# Antibody recognition of a bacterial lactoylglutathione lyase

Lactoylglutathione lyase, also called glyoxalase I, helps cells detoxify methylglyoxal. The target here was a bacterial form, and the binder was an antibody Fv.

Target sequence: MIKGIHHISMKCGMAEELAKVREFYIELLGLKVIREWAEGMMIDTGNGLLEIFTNGDGTHCLGAIRHMALLTDDVDEIAAKVKAAGYEVFIEPNDKVIASNPPYPIRMAFCYGPLGEQVEFFMER

Starting heavy and light chains: VH: EVQLVQSGAEVKKPGASVKVSCKASGFRIKYSLIHWVRQRPGQGLEWIGWIDAYTGKTMFDPKFQGKARITVDASISTAYLELSRLRSDDTAVYYCSRTHLQYWGQGTLVTVSS VL: AVVMTQTPLSLPVTLGQPASISCKSSQSLLGGNRNTYLNWFQQRPGQSPKRLIYLVSRRASGVPDRFSGSGSGTDFTLKISRVEAEDLGVYYCWQSVNDRGTFGQGTKLEIK

The two are predicted to dock like this:
């Protein structure tokens, strides 16, 4: 039986990249490292882990997996915080209703993360 | 707000050492790289090296290896550049900068003269 | 070591006209994560350097949209669509691939 997402993985090949990941996800977003080893770490997002490998050779691209969405109780606060830190918020906080049955009202924003990844900040209304 | 504030100007004789400080505020230095860059009078920017404050690892341009030492004291949010065996051509403004060079200190003039 | 070569080293300009600065690296600046680690910096007289462009083409926070970066492989360009007086100064390209950084020699942008 599948039990859910355990983690999503990214790779860093440079000390600068790893430092930018720490600055964004740990320092700015306040997430916590729950495990580290010689070639990586796992950062807890609350309902799954962000895994960072440090052994290079990673790939990032805009493919079928487009972004990661992080659940928050205040989209506007987080979007303002990342913008003030110099990150590009390319979709400003706004309300949407996903036209499912029943309808799913949300608030969201998007930024580019430190490695160029797309990061969504997401809350249910 | 993010700031890097450097120690004041220094005047040194050839053969001496100097230690320049770079105090970080608005972020925890623990998670950052700190770069050091010099600019000799009338010349361009020269990268010296960095320290990864989280791991303690350093990296240097080969011409500064053995000349420069970079350290950090995370308890006071301060990085240091130490230069040894100073020569007159080490006269320069020395800058610190954060991980991706978006934030720069104000620079520290080190003058080496007899 | 990666060598960064800028041309021209001095660029006389007329206010309101475009300007273009070239930077060529001795090696590919493509990192393991497929990002290209090429940045542009501006240094106005008497000031600390300021980052303008990172990852070839992304403008840093607060940088006017008249600045743009482009390029790939080993050849990169910074463009200013309409030069303003506040744009005068020295421009540097910078690479940081393989954990060691290198600046170009600088290009001085000055009034004709």
């Amino acid at each position: 039986m599948i039990k859910g997402i355990h983690h999503i993985s990214m790779k860093c090949g440079m000390a600068e990249e790893l430092a930018k990941v720490r600055e964004f996800y740990i320092e700015l977003l306040g997430l916590k490292v729950i495990r580290e080893w010689a070639e990586g770490m796992m950062i807890d997002t609350g309902n799954g882990l962000l895994e960072i490998f440090t052994n290079g050779d990673g790939t990032h691209c805009l493919g079928a997996i487009r972004h990661m969405a992080l659940l928050t109780d205040d989209v506007d606060e987080i979007a303002a915080k990342v913008k003030a830190a110099g990150y590009e918020v390319f979709i400003e906080p706004n309300d949407k209703v996903i036209a499912s049955n029943p309808p799913y009202p949300i608030r969201m924003a998007f930024c580019y993360g430190p490695l160029g990844e797309q990061v969504e900040f997401f809350m249910e209304r | 707000e993010v700031q890097l504030v450097q120690s004041g100007a220094e005047v040194k004789k050839p053969g001496a050492s100097v230690k320049v400080s770079c105090k970080a505020s608005g972020f925890r230095i623990k998670y950052s790289l700190i770069h050091w860059v010099r600019q000799r009078p009338g010349q361009g920017l020269e990268w010296i090296g960095w320290i990864d404050a989280y791991t303690g690892k350093t990296m240097f341009d080969p011409k500064f290896q053995g000349k420069a030492r970079i350290t950090v004291d995370a308890s006071i949010s301060t990085a240091y550049l130490e230069l040894s065996r100073l020569r007159s051509d080490d006269t320069a403004v020395y800058y610190c900068s954060r991980t991706h060079l978006q934030y720069w200190g104000q620079g520290t003039l080190v003058t080496v003269s007899s | 070591a990666v060598v960064m070569t800028q041309t021209p080293l001095s660029l006389p300009v007329t206010l309101g006209q475009p300007a273009s600065i070239s930077c060529k690296s001795s090696q590919s600046l493509l990192g393991g994560n497929r990002n290209t680690y090429l940045n542009w910096f501006q240094q106005r007289p008497g000031q600390s350097p300021k980052r303008l462009i990172y990852l070839v083409s992304r403008r840093a926070s607060g940088v006017p949209d008249r600045f743009s970066g482009s390029g790939s492989g080993t050849d990169f360009t910074l463009k200013i669509s309409r030069v303003e007086a506040e744009d005068l100064g020295v421009y540097y390209c910078w690479q940081s691939v393989n954990d060691r950084g290198t600046f170009g020699q600088g290009t001085k942008l000055e009034i004709k």

The site centered on a target helix carrying E16, E17, K20, R22, E23 and E27, with E36 on a nearby strand and loops around H60 and L115. Residues are numbered sequentially along each chain, not by an antibody scheme. All structures were modelled, and all effects on binding were predicted from those models rather than measured.

## Heavy L33Y and light N33F

Heavy L33 lay against target A15, E16 and A19, while light N33 hydrogen-bonded to target E17 and touched H60. Replacing them with tyrosine and phenylalanine gave a mutant that ranked far worse than the starting design. It could not be placed reliably on the target. Tyrosine may have crowded the helix, and phenylalanine cannot reproduce an amide's hydrogen bond.

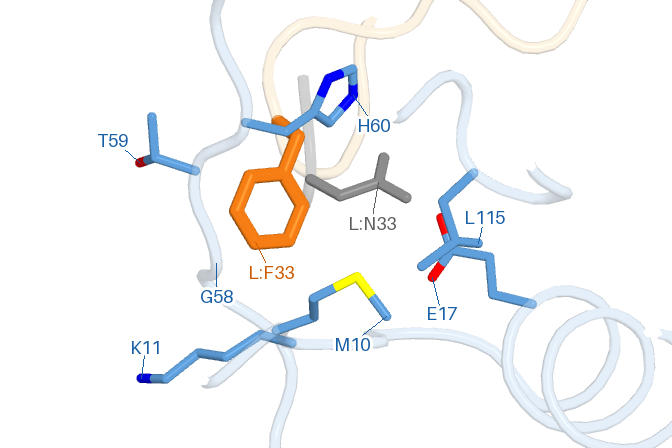
Light N33F overlaid on the earlier pose near target E17 and H60, with the old side chain gray, the new one orange and target residues blue. The close-ups each come from a single predicted structure, whose polar contacts are dashed; the discussion ignores those that don't recur across predictions.

## Heavy F27L and Y54S, light R34S

Heavy F27 grazed target E27, heavy Y54 rested against target R22 and hydrogen-bonded to E36, and light R34 touched target T59. With all three shortened, the mutant scored far below the current lead, still the starting design. Its binding mode was uncertain. Serine would offer neither tyrosine's broad face nor its reach, though the other edits may have contributed.

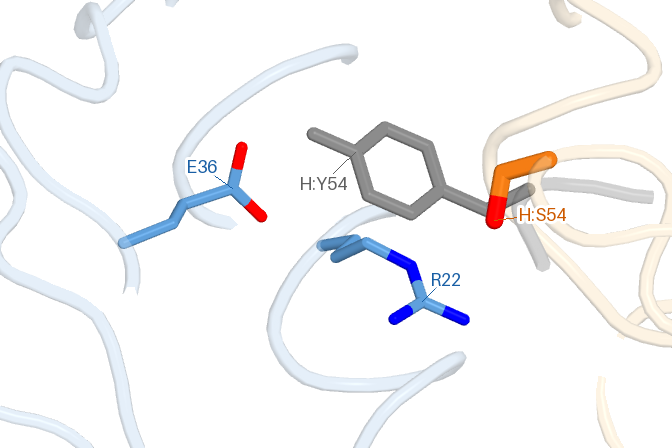
Heavy Y54S overlaid on the earlier pose beside target R22 and E36.

## Light S96R, V97L and N98K

Light S96 hydrogen-bonded to target E16, and light V97 and N98 brushed target M14. Enlarging all three, two with positive charges, was computed to be highly unfavorable. No dependable complex emerged. Despite the nearby glutamates, this loop may have lacked room for long side chains.

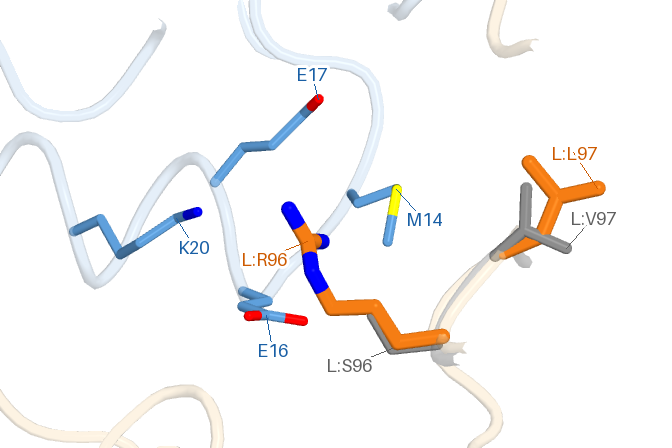
Light S96R and V97L overlaid on the earlier pose near target M14 and E16.

## Heavy Y31L and L33F, light Y37R

Heavy Y31 covered target R22 and I26, heavy L33 met the helix around A15, and light Y37 touched target M14 and hydrogen-bonded to E17. The triple mutant ranked far worse, with no trustworthy pose. Losing two well-placed rings while adding one beside the helix probably spoiled the fit.

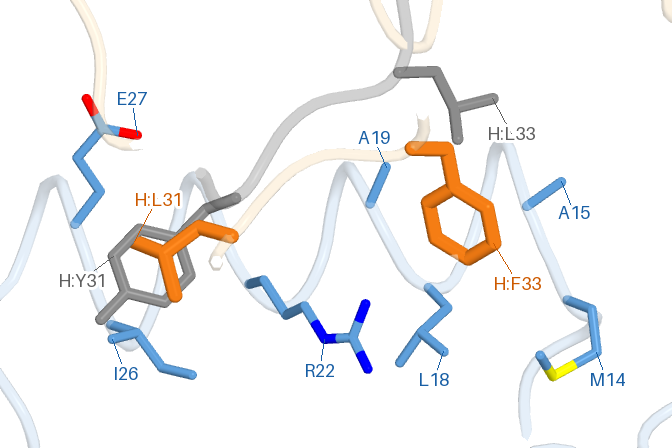
Heavy Y31L and L33F near target A15, A19, R22 and I26.

## Heavy L33E and R98H

These edits put a charge in place of heavy L33, beside target A15 and E16, and replaced heavy R98, which formed a salt bridge with target E23. The mutant scored far below the current lead, and its placement was unresolved. Glutamate could repel target E16, while the shorter, mostly neutral histidine would be a poor salt-bridge partner.

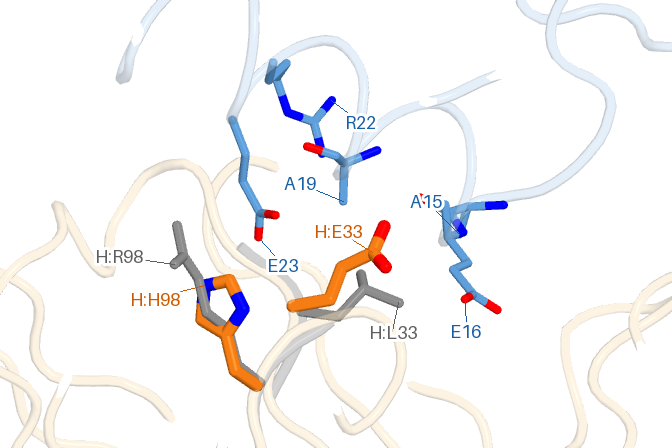
Heavy L33E and R98H overlaid on the earlier pose near target E16 and E23.

## Heavy Y54R and light N33V

Heavy Y54, the partner of target R22 and E36, became arginine, and light N33, bonded to target E17, became valine. The pair was computed to be strongly unfavorable and left the docking in doubt. Arginine might attract E36 but would also face R22, and valine has no polar group for E17.

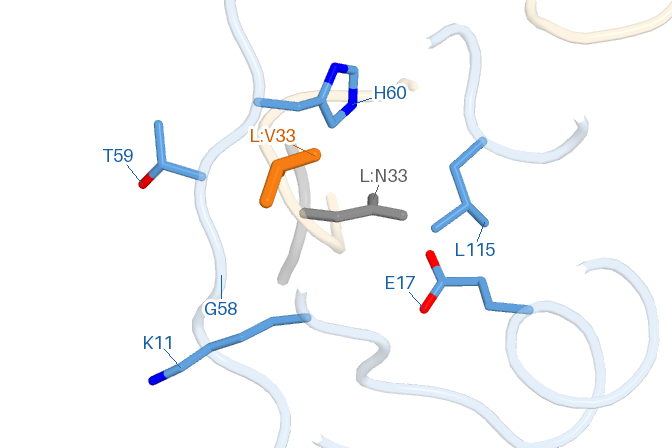
Light N33V overlaid on the earlier pose near target E17 and H60.

## Heavy Y31M and T99Q

Methionine replaced heavy Y31 over target R22 and I26, and glutamine replaced heavy T99, which hydrogen-bonded to target E23. This mutant ranked far worse and yielded no convincing complex. Two flexible chains may have matched the helix less well than a flat ring and a compact hydroxyl side chain.

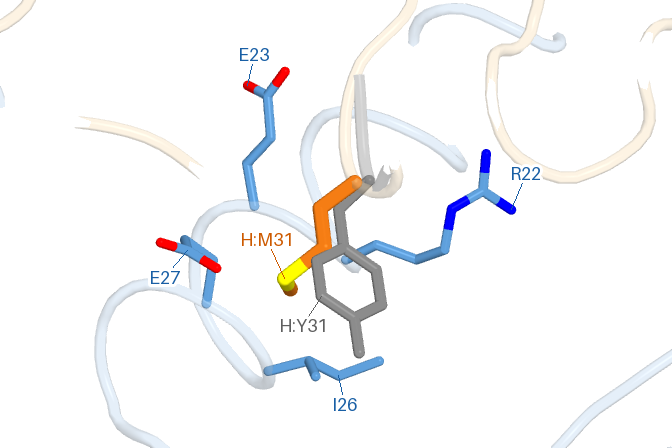
Heavy Y31M overlaid on the earlier pose beside target R22 and I26.

## Heavy R28T and light N35Y

Heavy R28 lay against target E27 and made a backbone hydrogen bond to it, while light N35 only skimmed target L115. With threonine and tyrosine in their places, the modelled interaction got stronger, and the mutant became the current lead.

Heavy T28 kept the backbone bond and added another hydrogen bond to E27. Light Y35 settled against target L115 and G116 and hydrogen-bonded to the G116 backbone. The ring seems to have reached surface that asparagine left uncovered, although either edit could have supplied the gain.

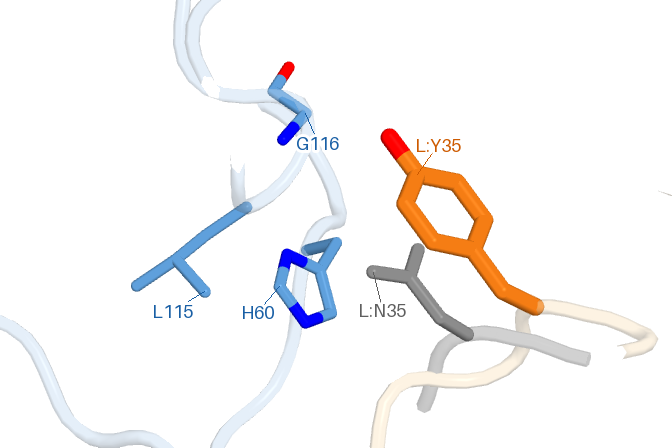
Light N35Y beside target H60, L115 and G116.

## Heavy W50V and light D99W

Heavy W50 rested on target A15, and light D99 touched target M14 and hydrogen-bonded to the A15 backbone. Removing one tryptophan and introducing another produced a mutant that scored far below the current lead. No reliable arrangement was found. Valine probably left a gap, while tryptophan could not replace aspartate as a hydrogen-bond acceptor.

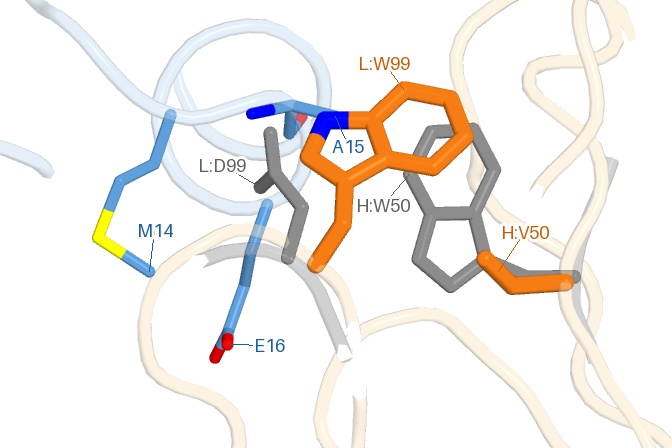
Light D99W and heavy W50V overlaid on the earlier pose near target M14 and A15.

## Heavy F27M and Y54E, light V97I

Heavy F27 was marginally in contact with target E27, heavy Y54 spanned target R22 and E36, and light V97 had no lasting contact. The three edits were computed to be highly unfavorable, and the pose was again uncertain. Glutamate could suit R22 but repel E36, whereas neutral tyrosine had accommodated both.

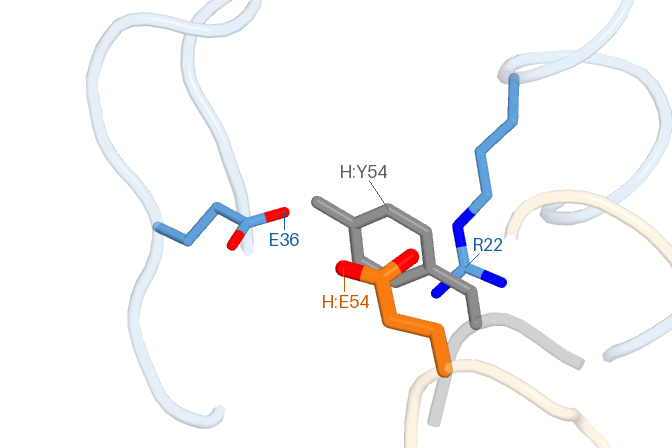
Heavy Y54E beside target R22 and E36.

## Heavy H100F and light G32S

In the current lead, heavy H100 brushed target E16 and K20, and light G32 brushed target D57 and G58. The mutant carrying phenylalanine and serine ranked better, and both edits were carried forward.

Heavy F100 lay against target E16 and K20 and made a backbone hydrogen bond to E16, while light S32 bonded to the target D57 backbone. Target E16 exchanged its bond to light S96 for one to heavy H35. Heavy Y31 also gained a backbone bond to target R22, and heavy T99 met K20. Charged side chains have nonpolar stems, which plausibly suited phenylalanine, but the two edits were not separated.

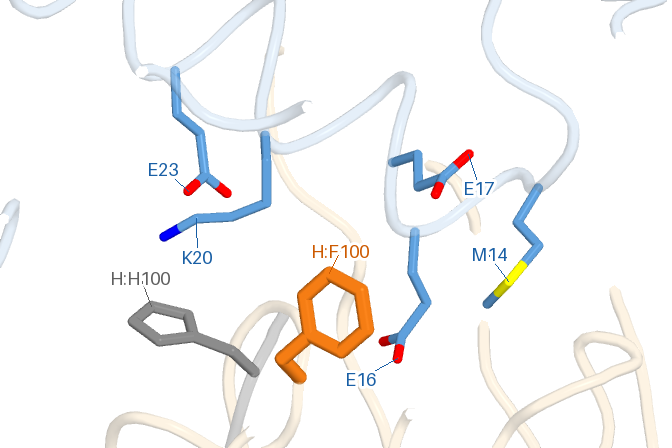
Heavy H100F near target M14, E16, E17 and K20.

## Heavy R98N and Y103M

Heavy R98 now formed salt bridges with target E23 and E27, and heavy Y103 grazed target A85. After these edits the modelled interaction got weaker. Neither new residue held a contact, heavy T28 lost its backbone bond to target E27, and light D99 drew away from target M14 and A15. As with histidine earlier, losing arginine's charge and reach was a likely cause.

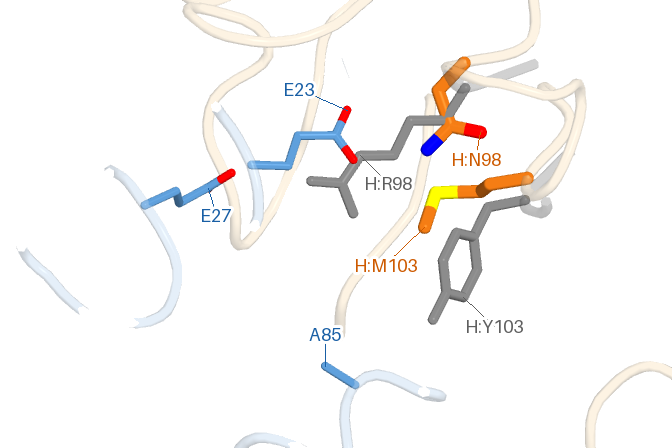
Heavy R98N and Y103M near target E23, E27 and A85.

## Light L29Y, L38V and G101S

None of light L29, L38 and G101 touched the target consistently. The mutant with all three replaced scored above the current lead and took its place. The new residues made no persistent contacts either, so the interface did not explain the gain. An effect on loop shape was possible.

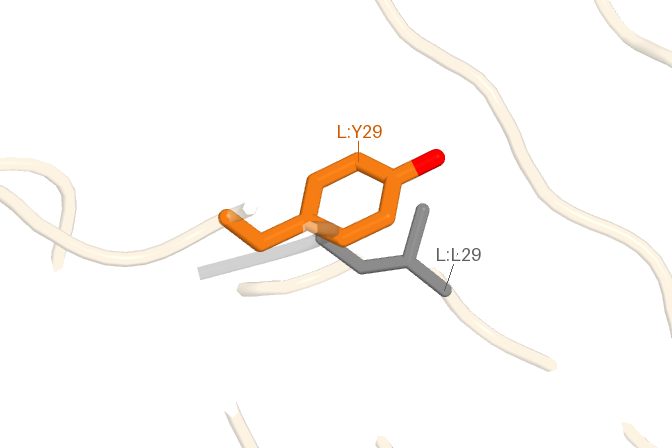
Light L29Y, with no target residue close enough to be drawn.

## Heavy F100R and light S32Q

Heavy F100 by now contacted target M14, E16, E17 and K20, whereas light S32 no longer held a contact. Arginine and glutamine at these positions ranked far worse.

Heavy R100 stayed against target K20 but turned toward E23, forming a salt bridge, and hydrogen-bonded to Y87. Light Q32 just reached target T59, and heavy H35 lost its bond to E16. The new salt bridge apparently did not repay the loss of contacts around E16.

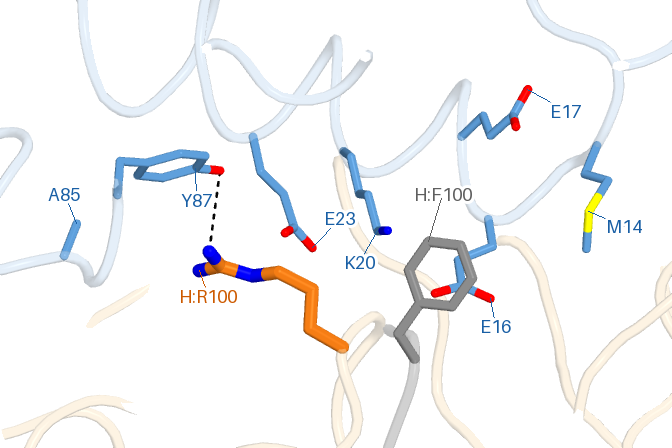
Heavy F100R near target E16, K20, E23 and Y87.

## Heavy L101M and light D99G

Heavy L101 skimmed target E16, and light D99 still touched target M14 and bonded to the A15 backbone. Methionine and glycine here were computed to be unfavorable.

Heavy M101 made no lasting contact, and light G99 lacked the A15 bond. Light S96 regained its bond to target E16, but heavy H35 and F100 lost theirs. Aspartate probably helped position the binder at the start of the helix, a role that neither glycine nor tryptophan appeared to fill.

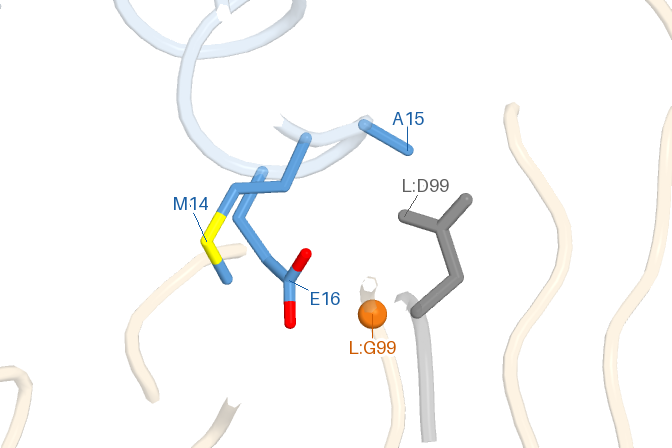
Light D99G near target M14, A15 and E16.

## Heavy S32N and Y54Q, light R34I

Heavy S32 hydrogen-bonded to target E23, heavy Y54 engaged target R22 and E36, and light R34 brushed the target loop from G58 to H60. With these three edits, the modelled interaction got much weaker.

Heavy N32 lost E23, as did the hydrogen bond from heavy T99, and heavy Q54 bonded to R22 but missed E36. Light I34 met target G116, and light Y35 gained contacts with target G113 and P114. These gains at the edge seemingly could not offset the losses along the helix.

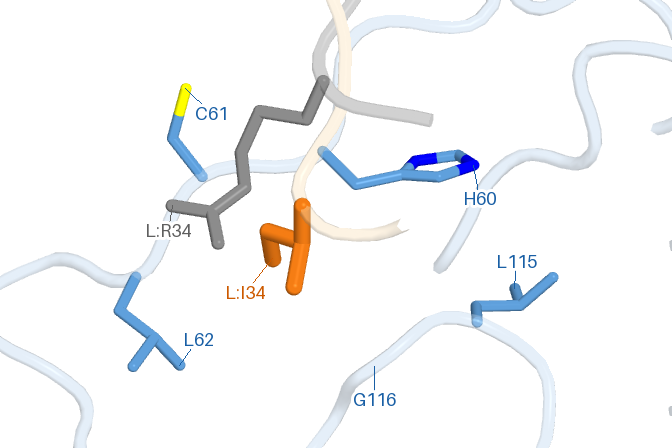
Light R34I near target H60, L115 and G116.

## The resulting design and its interface

The best design combined heavy R28T and H100F with light L29Y, G32S, N35Y, L38V and G101S. It ranked far better than the start, and its interface was predicted with confidence.

Final sequences: VH: EVQLVQSGAEVKKPGASVKVSCKASGFTIKYSLIHWVRQRPGQGLEWIGWIDAYTGKTMFDPKFQGKARITVDASISTAYLELSRLRSDDTAVYYCSRTFLQYWGQGTLVTVSS VL: AVVMTQTPLSLPVTLGQPASISCKSSQSYLGSNRYTYVNWFQQRPGQSPKRLIYLVSRRASGVPDRFSGSGSGTDFTLKISRVEAEDLGVYYCWQSVNDRSTFGQGTKLEIK

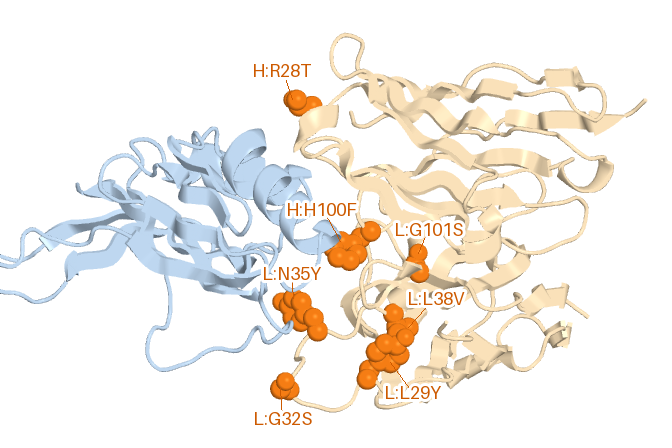
The final complex, with the target pale blue, the binder pale orange and side chains that differ from the start as orange spheres.

The predictions favored a binder that answered the helix's charges while covering its nonpolar surface. Target E23 and E27 were met by a long cation at heavy R98, with small hydroxyl residues at heavy T28, S32 and T99. Target R22 paired with heavy D52 and was flanked by heavy Y31 and Y54, the latter also reaching E36.

Near the start of the helix, the models favored compact, nonpolar heavy L33 and aromatic heavy W50 and F100. Heavy H35, light Y37 and light D99 supplied hydrogen bonds to target E16, E17 and the A15 backbone, respectively. Light Y35 extended the interface to target L115 and G116.

The changes to avoid, by these predictions, were rings or an acid at heavy 33, replacement of the contacting tyrosines, arginine at heavy 100, bulk around light 96 to 99, and loss of heavy R98, light N33 or light D99. Because every mutant combined edits, these preferences for single positions remained inferences.